Reading an antibody interface with a TusA family protein

The target, a bacterial sulfurtransferase of the TusA family: MSEAPLAVDGELDTFGMCCPMPIYATSQKLKELAAGQVLKVSSDDPGFLKDLPAWCKQTGNPCLRIGEEESGEYVGYVCKQ

The starting binder, an antibody Fv: VH: QVQLQQSRAELARPGASVKMSCKASGYAVSITRIQWVKQRPGQALEWIGYISLLYDKTKNNQKFKDKATLTADKSSSTAYMQLSSLTSDDSAVYYCARYYHQILYWGQGTTLTVSS VL: DIVLTQSPAILSVTPGDSVSLSCRASQSRTNPPHWYQQRSHESPRLLITYNNELASGIPSRFSGNGSGTDFTLNINSVETEDFGMYFCQQRLGLRLTFGGGTKLEIK

Here is the predicted structure of the unmutated complex.
Amino acid sequence: MSEAPLAVDGELDTFGMCCPMPIYATSQKLKELAAGQVLKVSSDDPGFLKDLPAWCKQTGNPCLRIGEEESGEYVGYVCKQ
Amino acid sequence: QVQLQQSRAELARPGASVKMSCKASGYAVSITRIQWVKQRPGQALEWIGYISLLYDKTKNNQKFKDKATLTADKSSSTAYMQLSSLTSDDSAVYYCARYYHQILYWGQGTTLTVSS
Amino acid sequence: DIVLTQSPAILSVTPGDSVSLSCRASQSRTNPPHWYQQRSHESPRLLITYNNELASGIPSRFSGNGSGTDFTLNINSVETEDFGMYFCQQRLGLRLTFGGGTKLEIK
């Protein structure tokens, strides 16, 4: 359940990927987006909650929102710079 | 190839508890995430829950929250499921499964028979 | 929660017939479904991934199609080895959702 949905321009499913592959896949998918566009990234890895914001800070692509959804998965929203 | 080896069939009495296992082997087993699924004879598969071996983090289907307890032993790459307060409705085959690149790979199943 | 409704529940056919099995999802936002075959006393066997991609080693007589909420598994010229149960499966977050299944049996 989403209280305040963000508009998204792309989606990426990283279920089953091992660290660091969810972050690598995110970086590759962002290349397909234009500056200012938002990518929704889904993961089943608890480590994603720490890894994605760290990568976003390092690369300057803002992590607009990240958390555990009611359906149990971890979802991050990354804005392409 | 990913492999999941499940424990042998169980026979139990109503009211008892059983604990079954699912041992993972292959690449990166310590970060394996295991799903558990129930199937009564002739019926649909039902998702029980998930456990991350690395973080010992679980998520259960609410239907099974008081029935199934998921645990893990990271050092042996083994997930466990304990079923409590057994009834005949718990007689089923129980599968473990894991994702590899968004595809589920299944264990062979453990049959539980609960009889008086 | 996602509900997957499969129809028919039982499909009785003669080898050589071509058949279609239906899977309808209650929502269209989930990943495309996967299709599994399950023979008696066996674990589910993956047939189709992502709605329409044939899994490794699966004969080309199997195919999948559909979009949105309506998906179909096709078996062209059923062989005797094809009798058994067929399930569709989708994921919503961590939750695995399975259809009720279609039993394919010999007429």

The site centres on target loop residues F15 to C18, D44 and D45, with D13 on a strand, P46 in a helix and the stretch from S71 to E73 alongside. It mixes acidic side chains with nonpolar surfaces. The antibody meets it with all three heavy-chain CDR loops and light-chain CDR-L3.

Numbering runs sequentially along each chain, not by an antibody scheme. Every structure and outcome here is a computed prediction, with no binding experiment behind it. Each candidate is made from, and compared with, the best design so far, called the template.

Do heavy-chain I31F and Y99D weaken binding?

Result: Yes, the predicted loss is large. In the template, heavy-chain I31 in CDR-H1 rests against target C18, and Y99 in CDR-H3 against target F15. The candidate has no reliable pose. Aspartate is a poor substitute for a ring beside F15, but either change could be responsible.

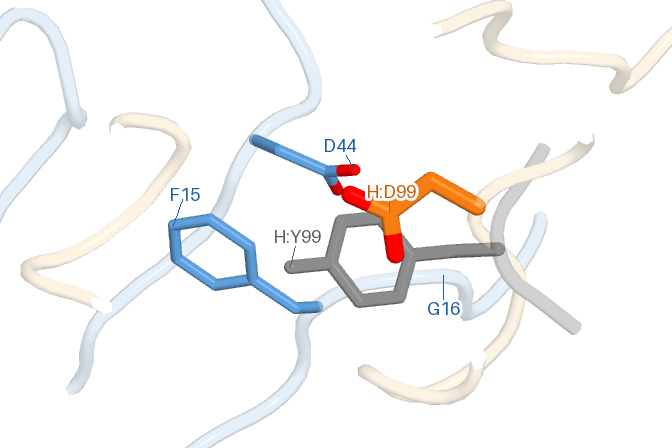
Heavy-chain Y99D, laid onto the template's pose near target F15, G16 and D44, with the old side chain gray, the new one orange and target residues blue. Dashes in these pictures mark polar contacts in a single prediction; the text goes by what most predictions agree on, which may be fewer bonds.

What do heavy-chain Y55L and Y99F do to affinity?

Result: They lower predicted affinity. Heavy-chain Y55, in CDR-H2, lies over target P46 and G47 in the template. Leucine gives up that ring, while phenylalanine at 99 gives up only a hydroxyl. The pose becomes uncertain, and the two effects cannot be separated.

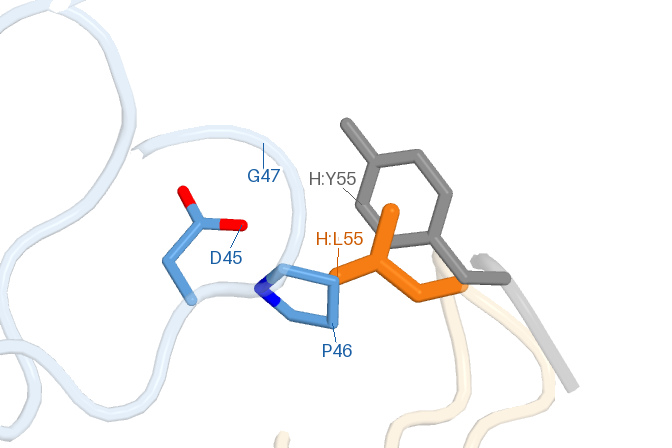
Heavy-chain Y55L, laid onto the template's pose near target D45, P46 and G47.

Do heavy-chain H101N and light-chain L92S favour binding or disfavour it?

Result: They favour it in the model, and this candidate becomes the template. Heavy-chain H101 only grazes target F15 to M17, whereas asparagine settles against M17. Light-chain position 92 loses a faint touch on target S71.

The pose also shifts. Heavy-chain Y55 gains a hydrogen bond to target D45, Y99 gains one to target D13, and Y100 meets target M17. Heavy-chain R33 lets go of target D45 and the M17 backbone, and heavy-chain Y50 of the target D44 backbone. The benefit may come from this reseating as a whole.

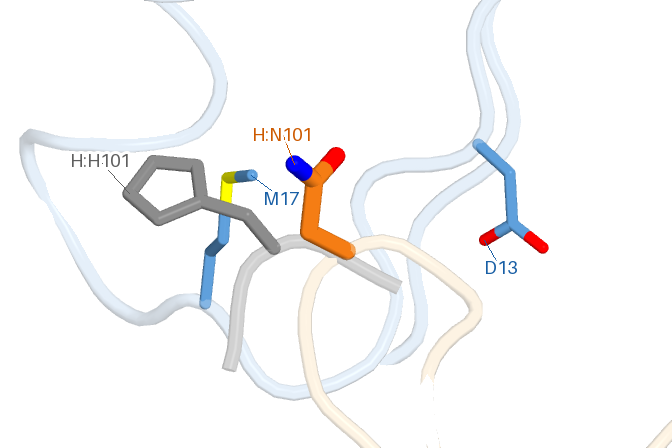
Heavy-chain H101N near target D13 and M17, with the old binder laid onto the new pose.

Do light-chain G93S and L94F weaken binding?

Result: Yes, they are predicted to. In CDR-L3, the serine adds a hydrogen bond to target S71 where glycine had only fleeting contact. The phenylalanine touches target F15 and S71 but loses leucine's contacts with G72 and E73. The ring may be too bulky there, or the loop may need glycine's flexibility.

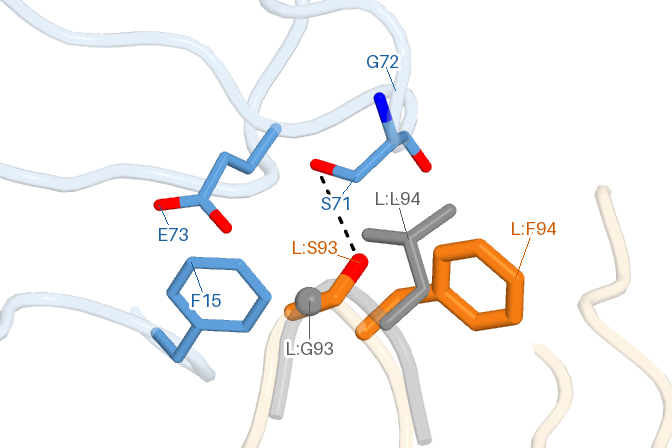
Light-chain G93S and L94F beside target F15, S71, G72 and E73.

What does heavy-chain Y99D alone do to affinity?

Result: It lowers predicted affinity sharply. The tyrosine hydrogen-bonds to target D13 and leans on F15; with aspartate, no dependable pose emerges. The likely reason is that a short, negative side chain offers F15 little surface and repels the acidic D13.

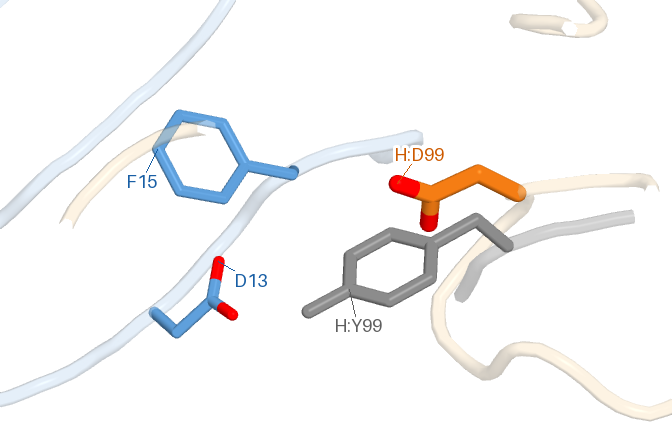
Heavy-chain Y99D beside target D13 and F15.

Do heavy-chain Y99F and light-chain L94P favour binding or disfavour it?

Result: The prediction disfavours the pair. Phenylalanine stays on target F15 and reaches G16, but has no hydroxyl for D13. Proline touches target S71 in place of F15, G72 and E73. The pose moves, restoring the bond from heavy-chain R33 to the target M17 backbone. Among the losses are heavy-chain Y100's contact with target M17 and light-chain R91's salt bridge to target E73. Either change could be costly.

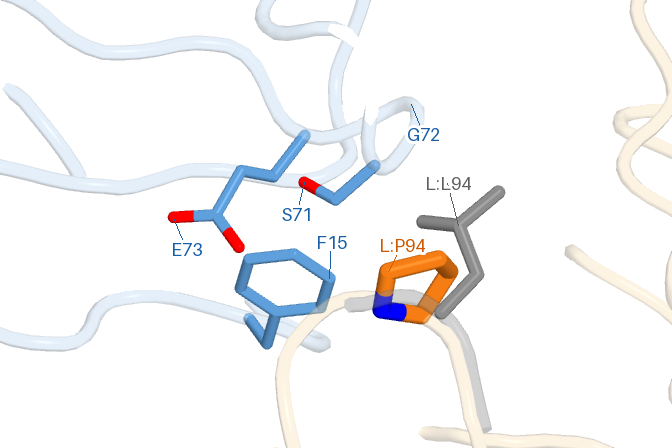
Light-chain L94P beside target F15, S71, G72 and E73.

Do heavy-chain L54Y and light-chain R91G weaken binding?

Result: Yes, severely, according to the model, which cannot place the candidate reliably. In the template, heavy-chain L54 in CDR-H2 touches target C18. Light-chain R91 forms salt bridges with target D13 and E73 while lying against F15. Glycine can do none of this, making it a plausible cause, though the larger ring at 54 may contribute.

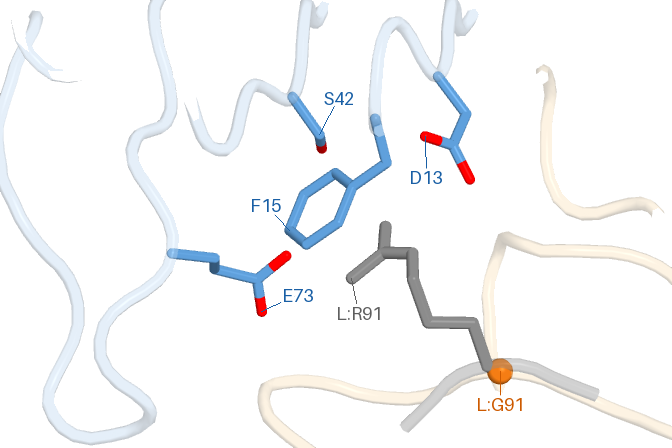
Light-chain R91G, laid onto the template's pose near target D13, F15, S42 and E73.

What do heavy-chain T32L and Y100S do to affinity?

Result: They greatly lower computed affinity and leave the pose unresolved. Heavy-chain T32 has no lasting target contact in this template, while Y100 covers target G16 and M17. Serine probably leaves the nonpolar methionine uncovered, and leucine might crowd CDR-H1.

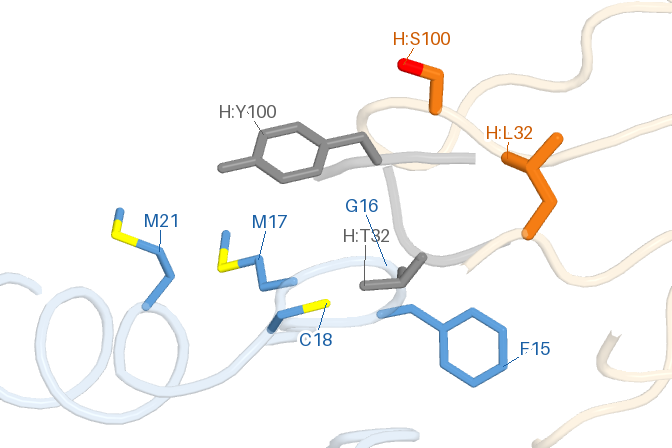
Heavy-chain T32L and Y100S near target F15, G16, M17, C18 and M21.

Does heavy-chain Y55M favour binding or disfavour it?

Result: It strongly disfavours predicted binding. Tyrosine offers a flat ring to target P46 and a hydrogen bond to D45. Methionine is nonpolar and flexible, and yields no trustworthy pose. Together with the earlier leucine candidate, this suggests that hydrophobicity alone is not enough here.

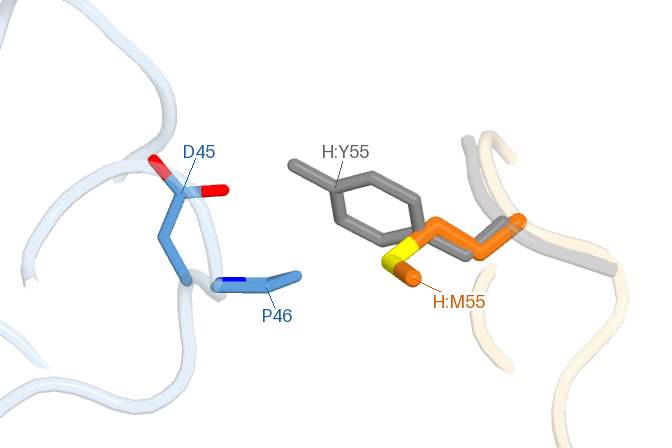
Heavy-chain Y55M, laid onto the template's pose near target D45 and P46.

Does heavy-chain Q102A weaken binding?

Result: No, it strengthens predicted binding, and the change joins the template. Both glutamine and alanine at this CDR-H3 position touch target D13, and light-chain N31 gains a hydrogen bond to target E11. Perhaps the smaller side chain lets CDR-L1 approach more closely, though the local contacts do not establish that.

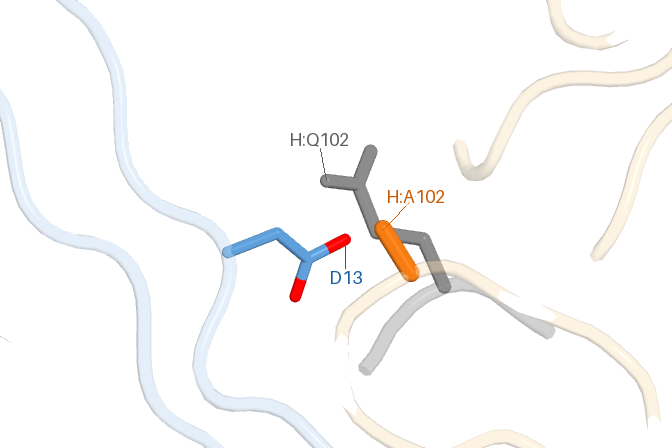
Heavy-chain Q102A beside target D13.

What do heavy-chain R33S and light-chain L94V do to affinity?

Result: They raise predicted affinity, and both are carried forward. Heavy-chain R33 has a salt bridge and a backbone hydrogen bond with target D44; serine only brushes D44 and G16. Valine keeps leucine's contacts with target F15, G72 and E73 but leaves S71. These losses do not explain the gain, and neither change can take sole credit. The D44 salt bridge, however, appears dispensable.

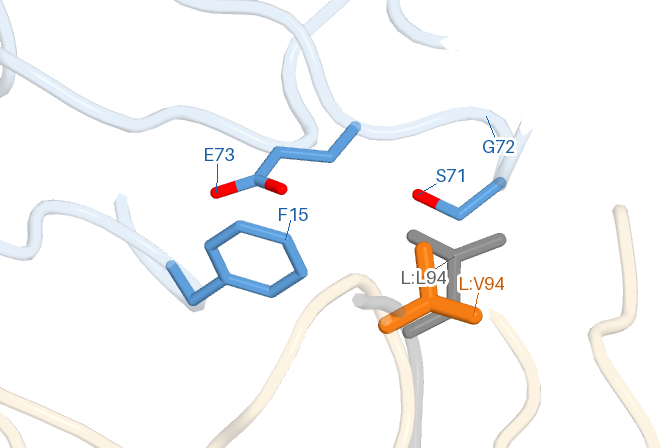
Light-chain L94V beside target F15, S71, G72 and E73.

Do heavy-chain K57Y and Y99D favour binding or disfavour it?

Result: They heavily disfavour it in the model, with no settled pose. Heavy-chain K57, in CDR-H2, has no persistent target contact to lose, whereas Y99 engages target D13 and F15. The aspartate is the likelier cause, given its effect alone.

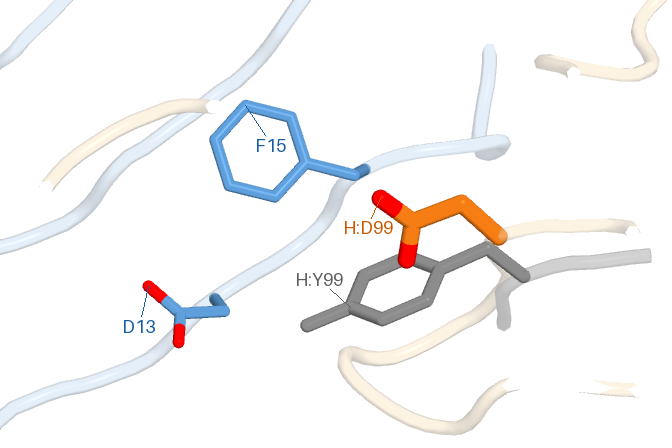
Heavy-chain Y99D beside target D13 and F15.

Do heavy-chain K57Y and light-chain P32R weaken binding?

Result: No, predicted binding looks unaffected, and the template stays. The tyrosine adds a hydrogen bond to the target D44 backbone, while light-chain position 32, in CDR-L1, makes no regular contact as either residue. An extra hydrogen bond need not improve a design, perhaps because it replaces bonds to water.

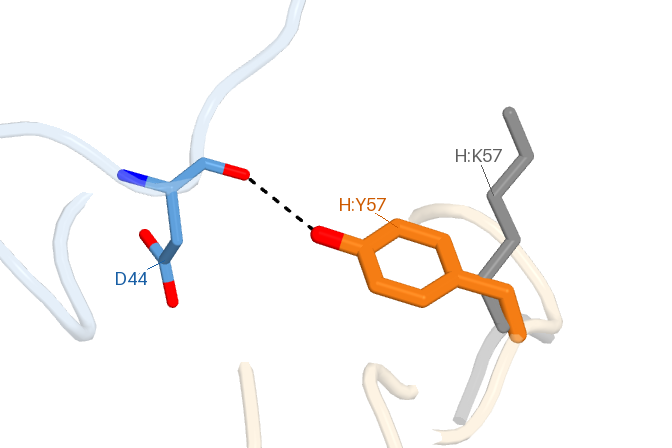
Heavy-chain K57Y beside target D44.

What do heavy-chain Y99D and light-chain T30G do to affinity?

Result: They lower expected affinity by a wide margin. Aspartate still touches target F15 but abandons D13. In CDR-L1, glycine loses threonine's hydrogen bond to target E11 and hardly reaches it. Light-chain R91 and V94 both release target E73, and V94 also leaves G72. A new salt bridge from heavy-chain K57 to target E68 does not compensate.

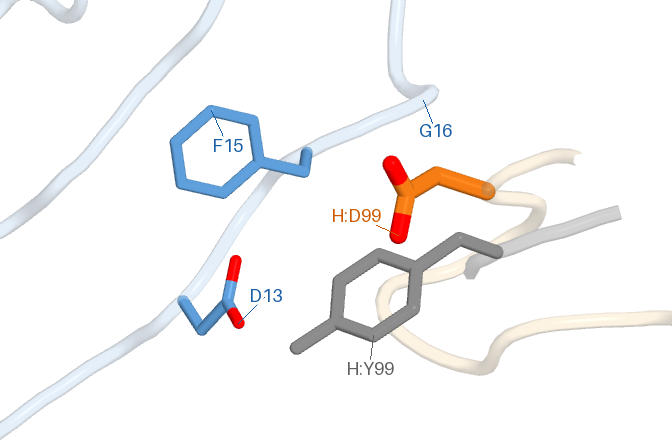
Heavy-chain Y99D beside target D13, F15 and G16.

Do heavy-chain Y100G and light-chain V94T favour binding or disfavour it?

Result: They disfavour computed binding. Threonine, similar in shape to valine, keeps its contacts and adds a hydrogen bond to the target S71 backbone. Glycine gives up target M17, and neighbouring heavy-chain Y99 loses target D13, although heavy-chain K57 gains target E68 and G72. The missing ring seems the likelier problem, but it is not tested alone.

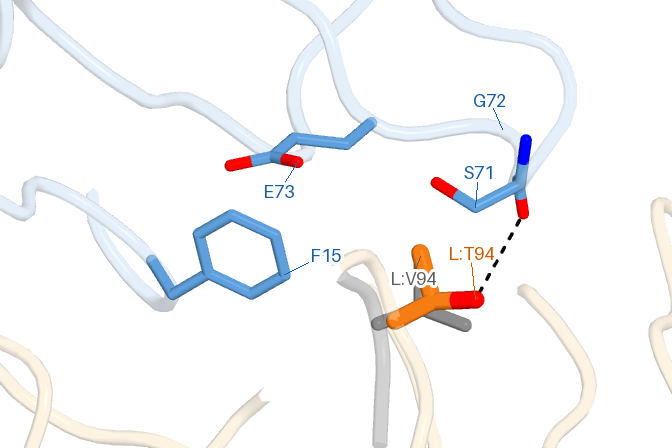
Light-chain V94T beside target F15, S71, G72 and E73.

Does heavy-chain S30T weaken binding?

Result: No, the prediction is about the same, so the template stays. Serine at this CDR-H1 position only skims target G16, and threonine makes no lasting contact. An added methyl group presumably matters little at the rim.

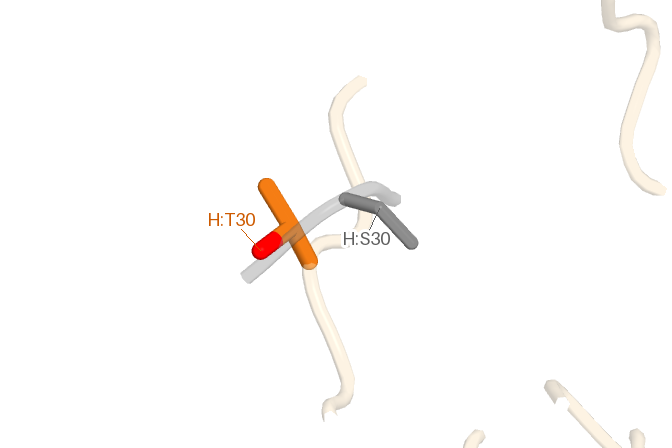
Heavy-chain S30T, with no target residue close enough to be drawn.

The best design carries heavy-chain R33S, H101N and Q102A with light-chain L92S and L94V. Its modelled interface is confident, and its predicted binding is far better than that of the starting binder.

Its sequence: VH: QVQLQQSRAELARPGASVKMSCKASGYAVSITSIQWVKQRPGQALEWIGYISLLYDKTKNNQKFKDKATLTADKSSSTAYMQLSSLTSDDSAVYYCARYYNAILYWGQGTTLTVSS VL: DIVLTQSPAILSVTPGDSVSLSCRASQSRTNPPHWYQQRSHESPRLLITYNNELASGIPSRFSGNGSGTDFTLNINSVETEDFGMYFCQQRSGVRLTFGGGTKLEIK

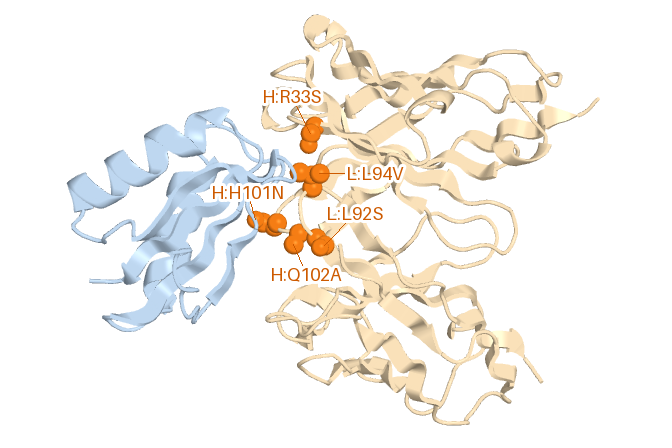
The final complex, with the target pale blue, the binder pale orange and the side chains that differ from the start as orange spheres.

What does this target want? Around target D13, F15 and E73, the predictions favour tyrosine at heavy-chain 99, combining a ring with a hydrogen-bond donor, and a long, positive arginine at light-chain 91. They favour a compact nonpolar residue such as valine at light-chain 94, against target F15, G72 and E73. Heavy-chain tyrosines also suit position 55, by target D45 and P46, and position 100, over target M17. The evidence is most direct for heavy-chain 55 and 99, each changed alone.

Around this core, heavy-chain T32 and L54 touch target C18, T32 hydrogen-bonds to the target G16 backbone, and light-chain T30 hydrogen-bonds to target E11. Alanine is favoured over glutamine at heavy-chain 102, and serine is accommodated at heavy-chain 33.

Above all, the predictions argue against a negative charge at heavy-chain 99 and against replacing heavy-chain Y55 with an aliphatic side chain. On evidence from paired changes, they also discourage shrinking heavy-chain Y100 or light-chain R91, and placing phenylalanine or proline at light-chain 94. New polar contacts at the rim do not appear to make up for losses in the core.